# Designing a minibinder against a bacterial acylphosphatase

The target is a bacterial acylphosphatase, a small enzyme that hydrolyses acyl phosphates. Its site comprises a glycine-containing loop, the adjoining helix, nearby strand and loop residues, and the C-terminal tail.

Target sequence: MPTRFEVSGLVQGVGYRYYVYRQAARLGVCGYVRNQPDGSVEVVAEGTPDALRELEDLLRRGPAHAQVIRVVRCPIEAVSVGADFRIEV

Starting binder: NRLLKESKEVIKLIREEGKDNKELQKVRKLIKEIEKLMKEGKPKEALEKVREAVKALKKIENSPFMEDNNARDAFYAAGALLAEMKKELKNQ

Predicted starting complex, target first:
Amino acid sequence: MPTRFEVSGLVQGVGYRYYVYRQAARLGVCGYVRNQPDGSVEVVAEGTPDALRELEDLLRRGPAHAQVIRVVRCPIEAVSVGADFRIEV
Amino acid sequence: NRLLKESKEVIKLIREEGKDNKELQKVRKLIKEIEKLMKEGKPKEALEKVREAVKALKKIENSPFMEDNNARDAFYAAGALLAEMKKELKNQ
Repeated sequence: MPTRFEVSGLVQGVGYRYYVYRQAARLGVCGYVRNQPDGSVEVVAEGTPDALRELEDLLRRGPAHAQVIRVVRCPIEAVSVGADFRIEV
Repeated sequence: NRLLKESKEVIKLIREEGKDNKELQKVRKLIKEIEKLMKEGKPKEALEKVREAVKALKKIENSPFMEDNNARDAFYAAGALLAEMKKELKNQ
């Protein structure tokens, strides 16, 4: 039951992927974060409903140099995300 | 150790997305040295290397390298990790 978030704004080149990695690891969330060619950031996450809710709030805040305009939940095909959270390069 | 896992992710990010920047690769090597010194219980030496790594980051802060989004991501990730390492080392 992974959830996909699409994050738009000034979110690449500001340390966003590392910020997400740290928050997801703290929350016990599994999945990954990656930069997308259109300038957005993709986060695929699996965890408890409370952990995912907290993660979404943190995604809307972002790190100090980010300007997050929008965070959208998106449909995702069923794919196992594994046991850890990682940064995709 | 959580900080050790975090440093491995930053090292990977720098290796992949900062490979053409000499100062950022210097920071990657310094982070590995800091990890080693922390494991050896040498916090003063580790802190000295953190300061050296911060100096290396400052050399590229206003350079054309910062125009690339992936490179800037690696730069900011390195800065954030070094700040956490500094905090940990000062607490001993």

All structures and binding outcomes here are computer predictions, with nothing measured. The 92-residue binder lays helix 1 along the target's helix and tail, while helix 4 reaches the loop around target Gly13. Each variant is made from, and compared with, the best design so far, called the incumbent. Mutations are always in the binder.

## The glycine loop and the tail

Would ordering aspartate in place of each of Asn69, Asn70 and Ala77 give a better binder? No, a worse one is predicted, with no reliable pose. Originally Asn69 rests on target Gln12 and Gly13, Asn70 hydrogen-bonds to target Asn35, and Ala77 lies against target Tyr18. Burying new charges may be costly, but the three effects cannot be separated.

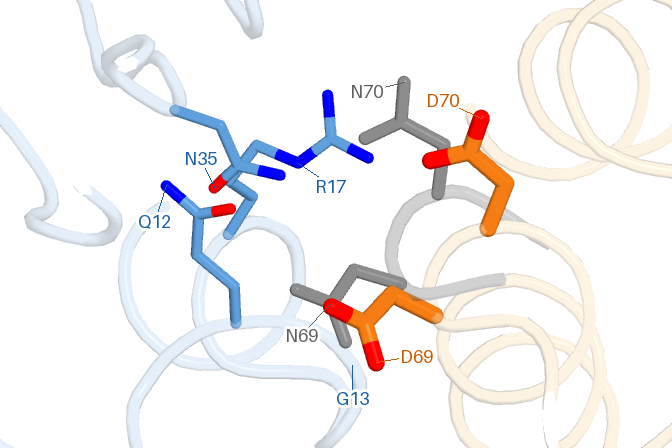
Aspartate in place of Asn69 and Asn70 near target Gln12, Gly13, Arg17 and Asn35, with old side chains gray, new ones orange and target residues blue. These views use one predicted model apiece and draw its polar contacts as dashes; a bond that most other predictions lack is treated as absent in the text.

Is tyrosine in place of Leu13 expected to increase affinity? No, a decrease is expected. Leucine only grazes target Arg17, Ile87 and Val89, whereas tyrosine presses against all three and hydrogen-bonds to Arg17. However, binder Lys12 loses its hydrogen bond to the target's Ile87 backbone, suggesting that the rigid ring unsettles the tail.

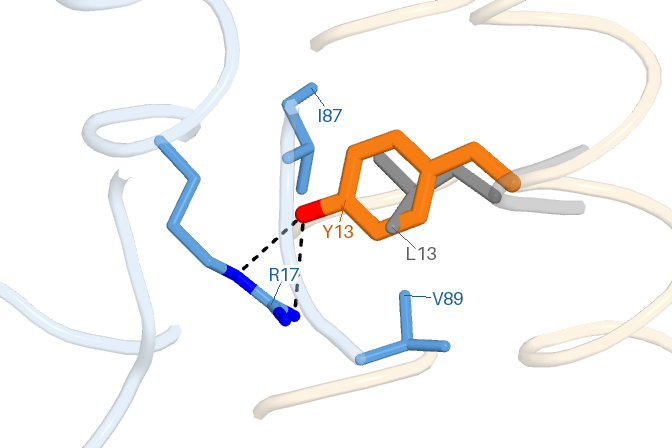
Tyrosine in place of Leu13, with target Arg17, Ile87 and Val89.

Would methionine in place of Leu13 hurt the binder's grip? No, it is predicted to improve it, and this variant becomes the incumbent. Methionine settles against target Ile87, and binder Lys12 gains contact with target Val89. A flexible, unbranched side chain probably fills this space without crowding it.

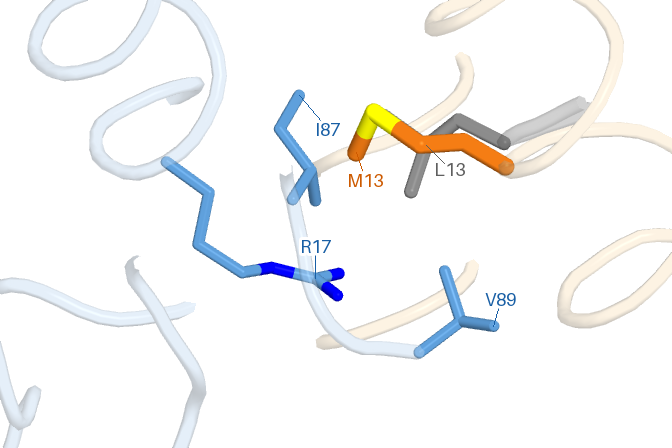
Methionine in place of Leu13, with target Arg17, Ile87 and Val89.

Does the variant with valine in place of Lys5, asparagine in place of Glu16 and glutamine in place of Glu17 enhance binding? No, it reduces predicted binding. Position 5 still only brushes target Tyr21, and positions 16 and 17 keep touching target Val89. The salt bridge from binder Glu17 to target Arg17 becomes a hydrogen bond, a plausible cost, though no mutation is isolated here.

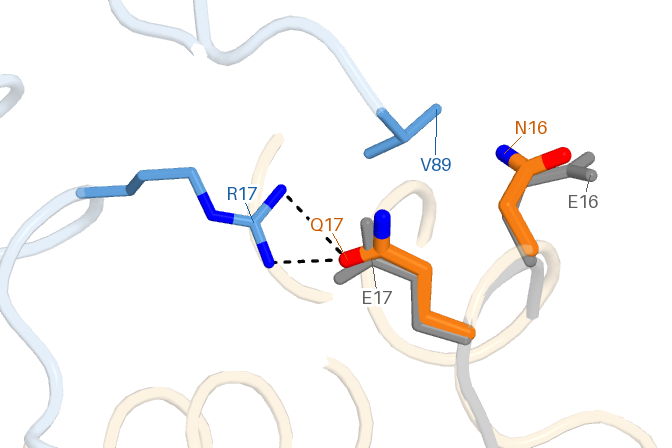
Asparagine in place of Glu16 and glutamine in place of Glu17, with target Arg17 and Val89.

## The target helix and neighbouring loop

How is the thermodynamic favourability of binding affected by tyrosine in place of Val10 and histidine in place of Asn69? It falls sharply in the prediction, and no dependable pose emerges. Val10 sits against target Tyr18, and Asn69 against target Gln12 and Gly13. Either new ring could be too bulky.

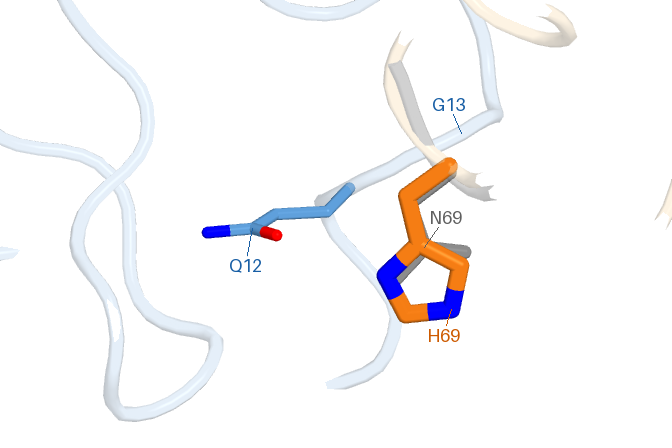
Histidine in place of Asn69, with target Gln12 and Gly13.

What do valine in place of Glu9 and phenylalanine in place of Tyr76 do to binding? Nothing notable, as predicted binding holds steady and the incumbent stays. Phenylalanine keeps the contacts with target Gly13, Val14 and His65, so the hydroxyl seems dispensable. Valine touches target Tyr21 and Ile87, perhaps offsetting the lost hydrogen bonds from binder Glu9 and Lys12 to the Ile87 backbone.

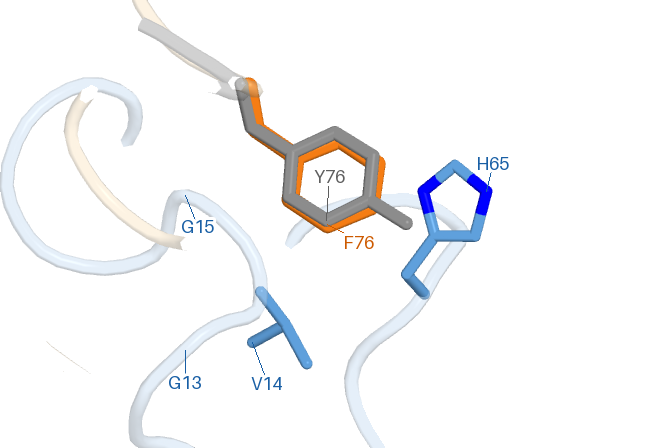
Phenylalanine in place of Tyr76, with target Gly13, Val14, Gly15 and His65.

Would ordering lysine in place of Ala80 and phenylalanine in place of Leu81 give a better binder? Yes, a better one is predicted, and both mutations join the incumbent. Lysine keeps alanine's contact with target Tyr18 but brings a positive charge near target Arg22. Phenylalanine, like leucine, only skims Tyr18. These contacts do not explain the gain, and neither mutation can take sole credit.

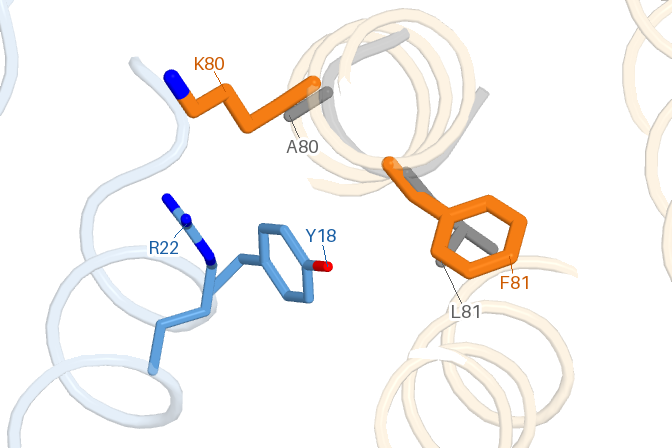
Lysine in place of Ala80 and phenylalanine in place of Leu81, with target Tyr18 and Arg22.

Are tyrosine in place of Glu6 and arginine in place of Lys86 expected to increase affinity? No, little change is expected, and neither is kept. Tyrosine lies against target Tyr18, Tyr21 and Arg22, giving up glutamate's hydrogen bond to Tyr18 and salt bridge to Arg22. Binder Glu84 now pairs with Arg22. Position 86 has no lasting target contact with either side chain.

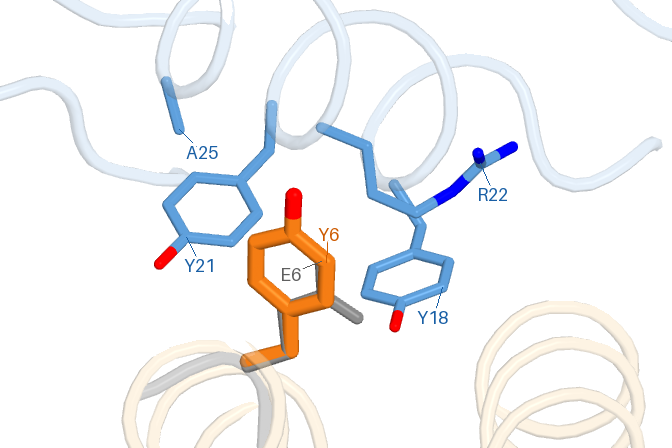
Tyrosine in place of Glu6, with target Tyr18, Tyr21, Arg22 and Ala25.

Would tyrosine in place of Glu6, on its own, hurt the grip? No, predicted binding holds steady, and the incumbent is unchanged. The same contacts appear, suggesting that aromatic packing and the Glu84 salt bridge roughly repay the lost polar bonds.

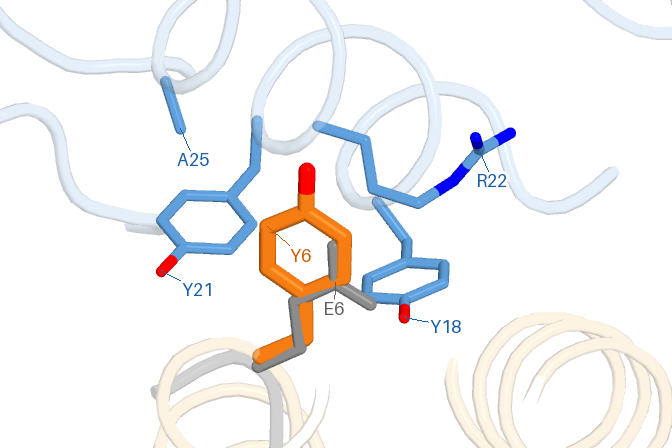
Tyrosine in place of Glu6, beside target Tyr18, Tyr21, Arg22 and Ala25.

## The loop backbone and target Arg17

Does lysine in place of Asn69 enhance binding? No, it greatly reduces predicted binding. Lysine hydrogen-bonds to target Gln12 but loses contact with Gly13. Binder Tyr76 also leaves Gly13, and binder Asn70 loses its bond to target Asn35. The long, charged side chain may disturb how helix 4 sits on the loop.

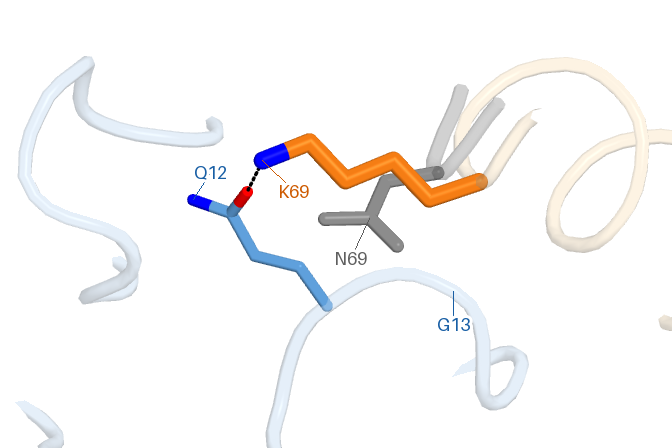
Lysine in place of Asn69, with target Gln12 and Gly13.

How is the favourability of binding affected by leucine in place of Glu6 and serine in place of Asp73? It is predicted to drop steeply, leaving no credible pose. Asp73 hydrogen-bonds to the backbone of target Gly13, Val14 and Gly15, and also engages target Arg17 and Asn35. Short, neutral serine is unlikely to sustain that network. It is the likelier cause, although leucine also removes the polar bonds of Glu6.

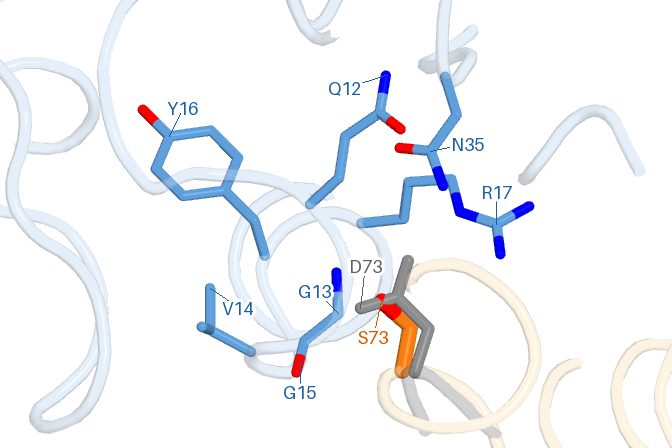
Serine in place of Asp73, laid onto the incumbent's pose, with target Gln12 through Arg17 and Asn35.

What do leucine in place of Val10 and glutamate in place of Asp73 do to binding? They weaken it greatly in the prediction. Leucine still meets target Tyr18. Glutamate retains the links to the target's Arg17 and Asn35, but its backbone hydrogen bonds shift from Gly13, Val14 and Gly15 to Tyr16 and Arg17. The loop may need aspartate's exact reach, though leucine could share the blame.

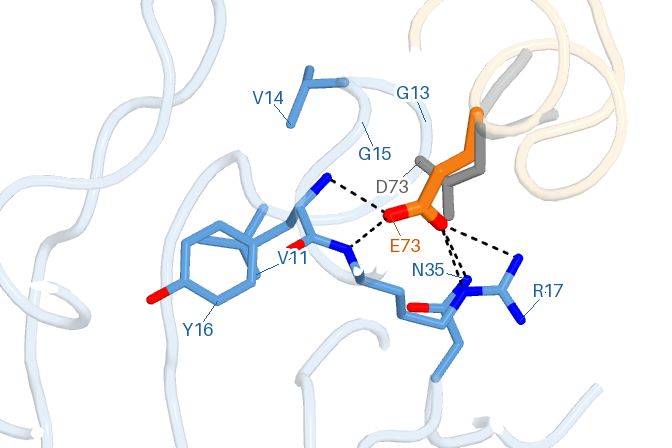
Glutamate in place of Asp73, with target Gly13 through Arg17 and Asn35.

Would ordering glutamine in place of Glu17 give a better binder? No, a far worse one is predicted. Glutamine still touches target Val89, but a hydrogen bond replaces the salt bridge to target Arg17, and binder Lys12 loses contact with Val89. Since the side chains are similar in size, the charge probably matters.

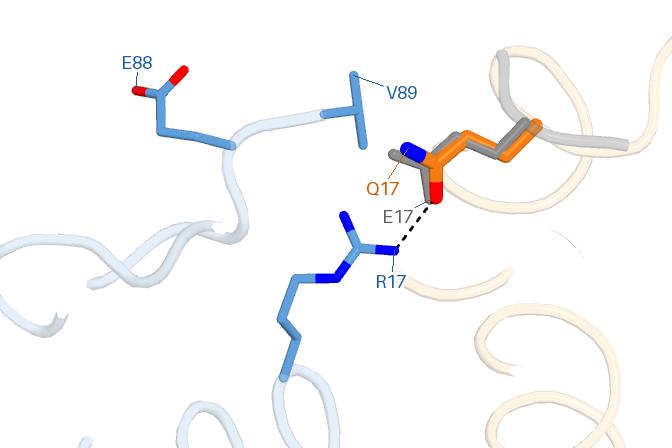
Glutamine in place of Glu17, with target Arg17, Glu88 and Val89.

## Around target Tyr18 and the tail

Is valine in place of Ala77 expected to increase affinity? No, a large decrease is expected. Both side chains contact target Tyr18, but with valine, binder Met13 loses its contact with target Ile87. The branched side chain may wedge the partners apart. Binder Glu84 pairs with target Arg22 here too, so that bridge alone signals little.

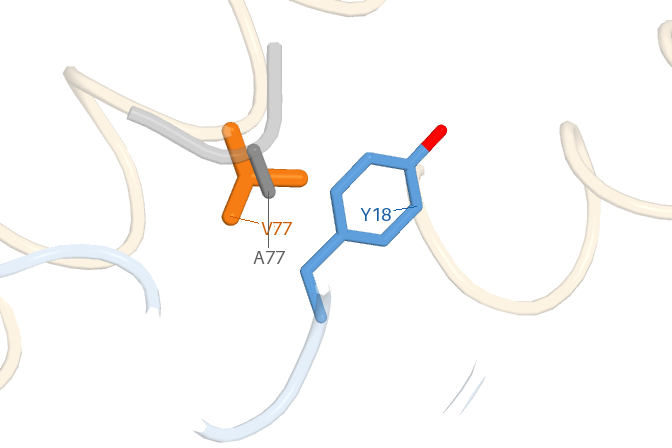
Valine in place of Ala77, with target Tyr18.

Would tyrosine in place of Glu6, valine in place of Ile34 and proline in place of Phe65 hurt the grip? No, they are predicted to improve it, and all three enter the incumbent. Tyr6 again lies against target Tyr18, Tyr21 and Arg22, with binder Glu84 bridging to Arg22. Positions 34, in helix 2, and 65, in a loop, make no sustained target contact before or after. Because Tyr6 alone is neutral, the gain presumably involves one or both, perhaps through the binder's own shape.

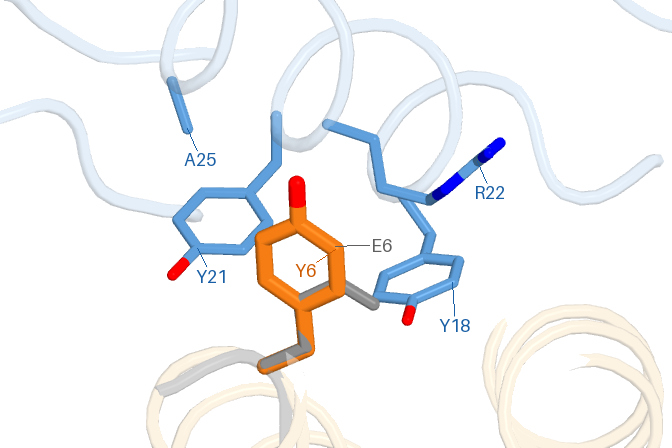
Tyrosine in place of Glu6, near target Tyr18, Tyr21, Arg22 and Ala25.

Does proline in place of Glu17 enhance binding? No, it sharply reduces predicted binding, and the pose becomes uncertain. Proline cannot supply glutamate's salt bridge to target Arg17 and may also distort helix 1 beside target Val89.

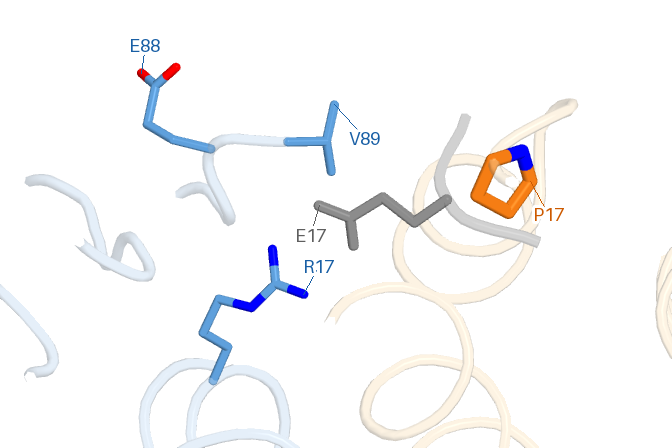
Proline in place of Glu17, laid onto the incumbent's pose, with target Arg17, Glu88 and Val89.

## What this target wants

The best design carries Tyr6, Met13, Val34, Pro65, Lys80 and Phe81. Its modelled interface is confident, and it is predicted to bind far better than the start.

Final binder: NRLLKYSKEVIKMIREEGKDNKELQKVRKLIKEVEKLMKEGKPKEALEKVREAVKALKKIENSPPMEDNNARDAFYAAGKFLAEMKKELKNQ

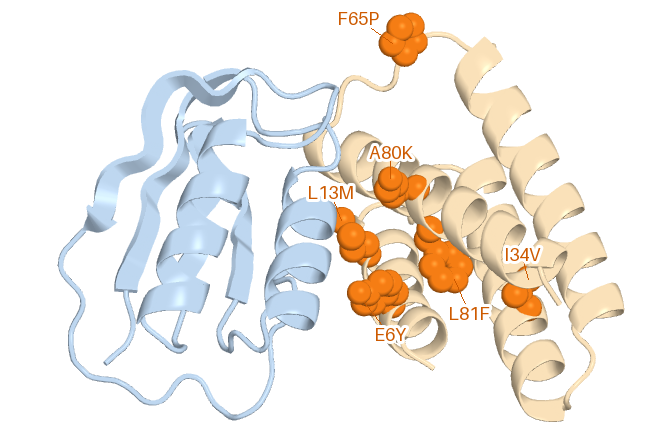
The final complex, with the target pale blue, the binder pale orange and the side chains that differ from the start as orange spheres.

At the glycine loop, the predictions favor binder Asp73 cupped by the target backbone, flanked by Asn69 and Asn70, with an aromatic ring at position 76. Target Arg17 appears to want negative partners, supplied by binder Glu17 and Asp73. Along the target's tail, flexible Met13 is favored, with Lys12 bonding to the backbone.

Around target Tyr18, the predictions favor keeping binder Ala77 and Val10 small, although Val10 is only tested alongside other mutations. Position 6 accepts glutamate or tyrosine. Lys80 and Phe81, which both lie against Tyr18 in the final model, are supported only as a pair, and Val34 and Pro65 only together with Tyr6.

The predictions argue against removing the charge at binder position 17, altering Asp73, or placing tyrosine at 13, lysine at 69 or valine at 77. A new contact seems of little use when it unseats the ones already there.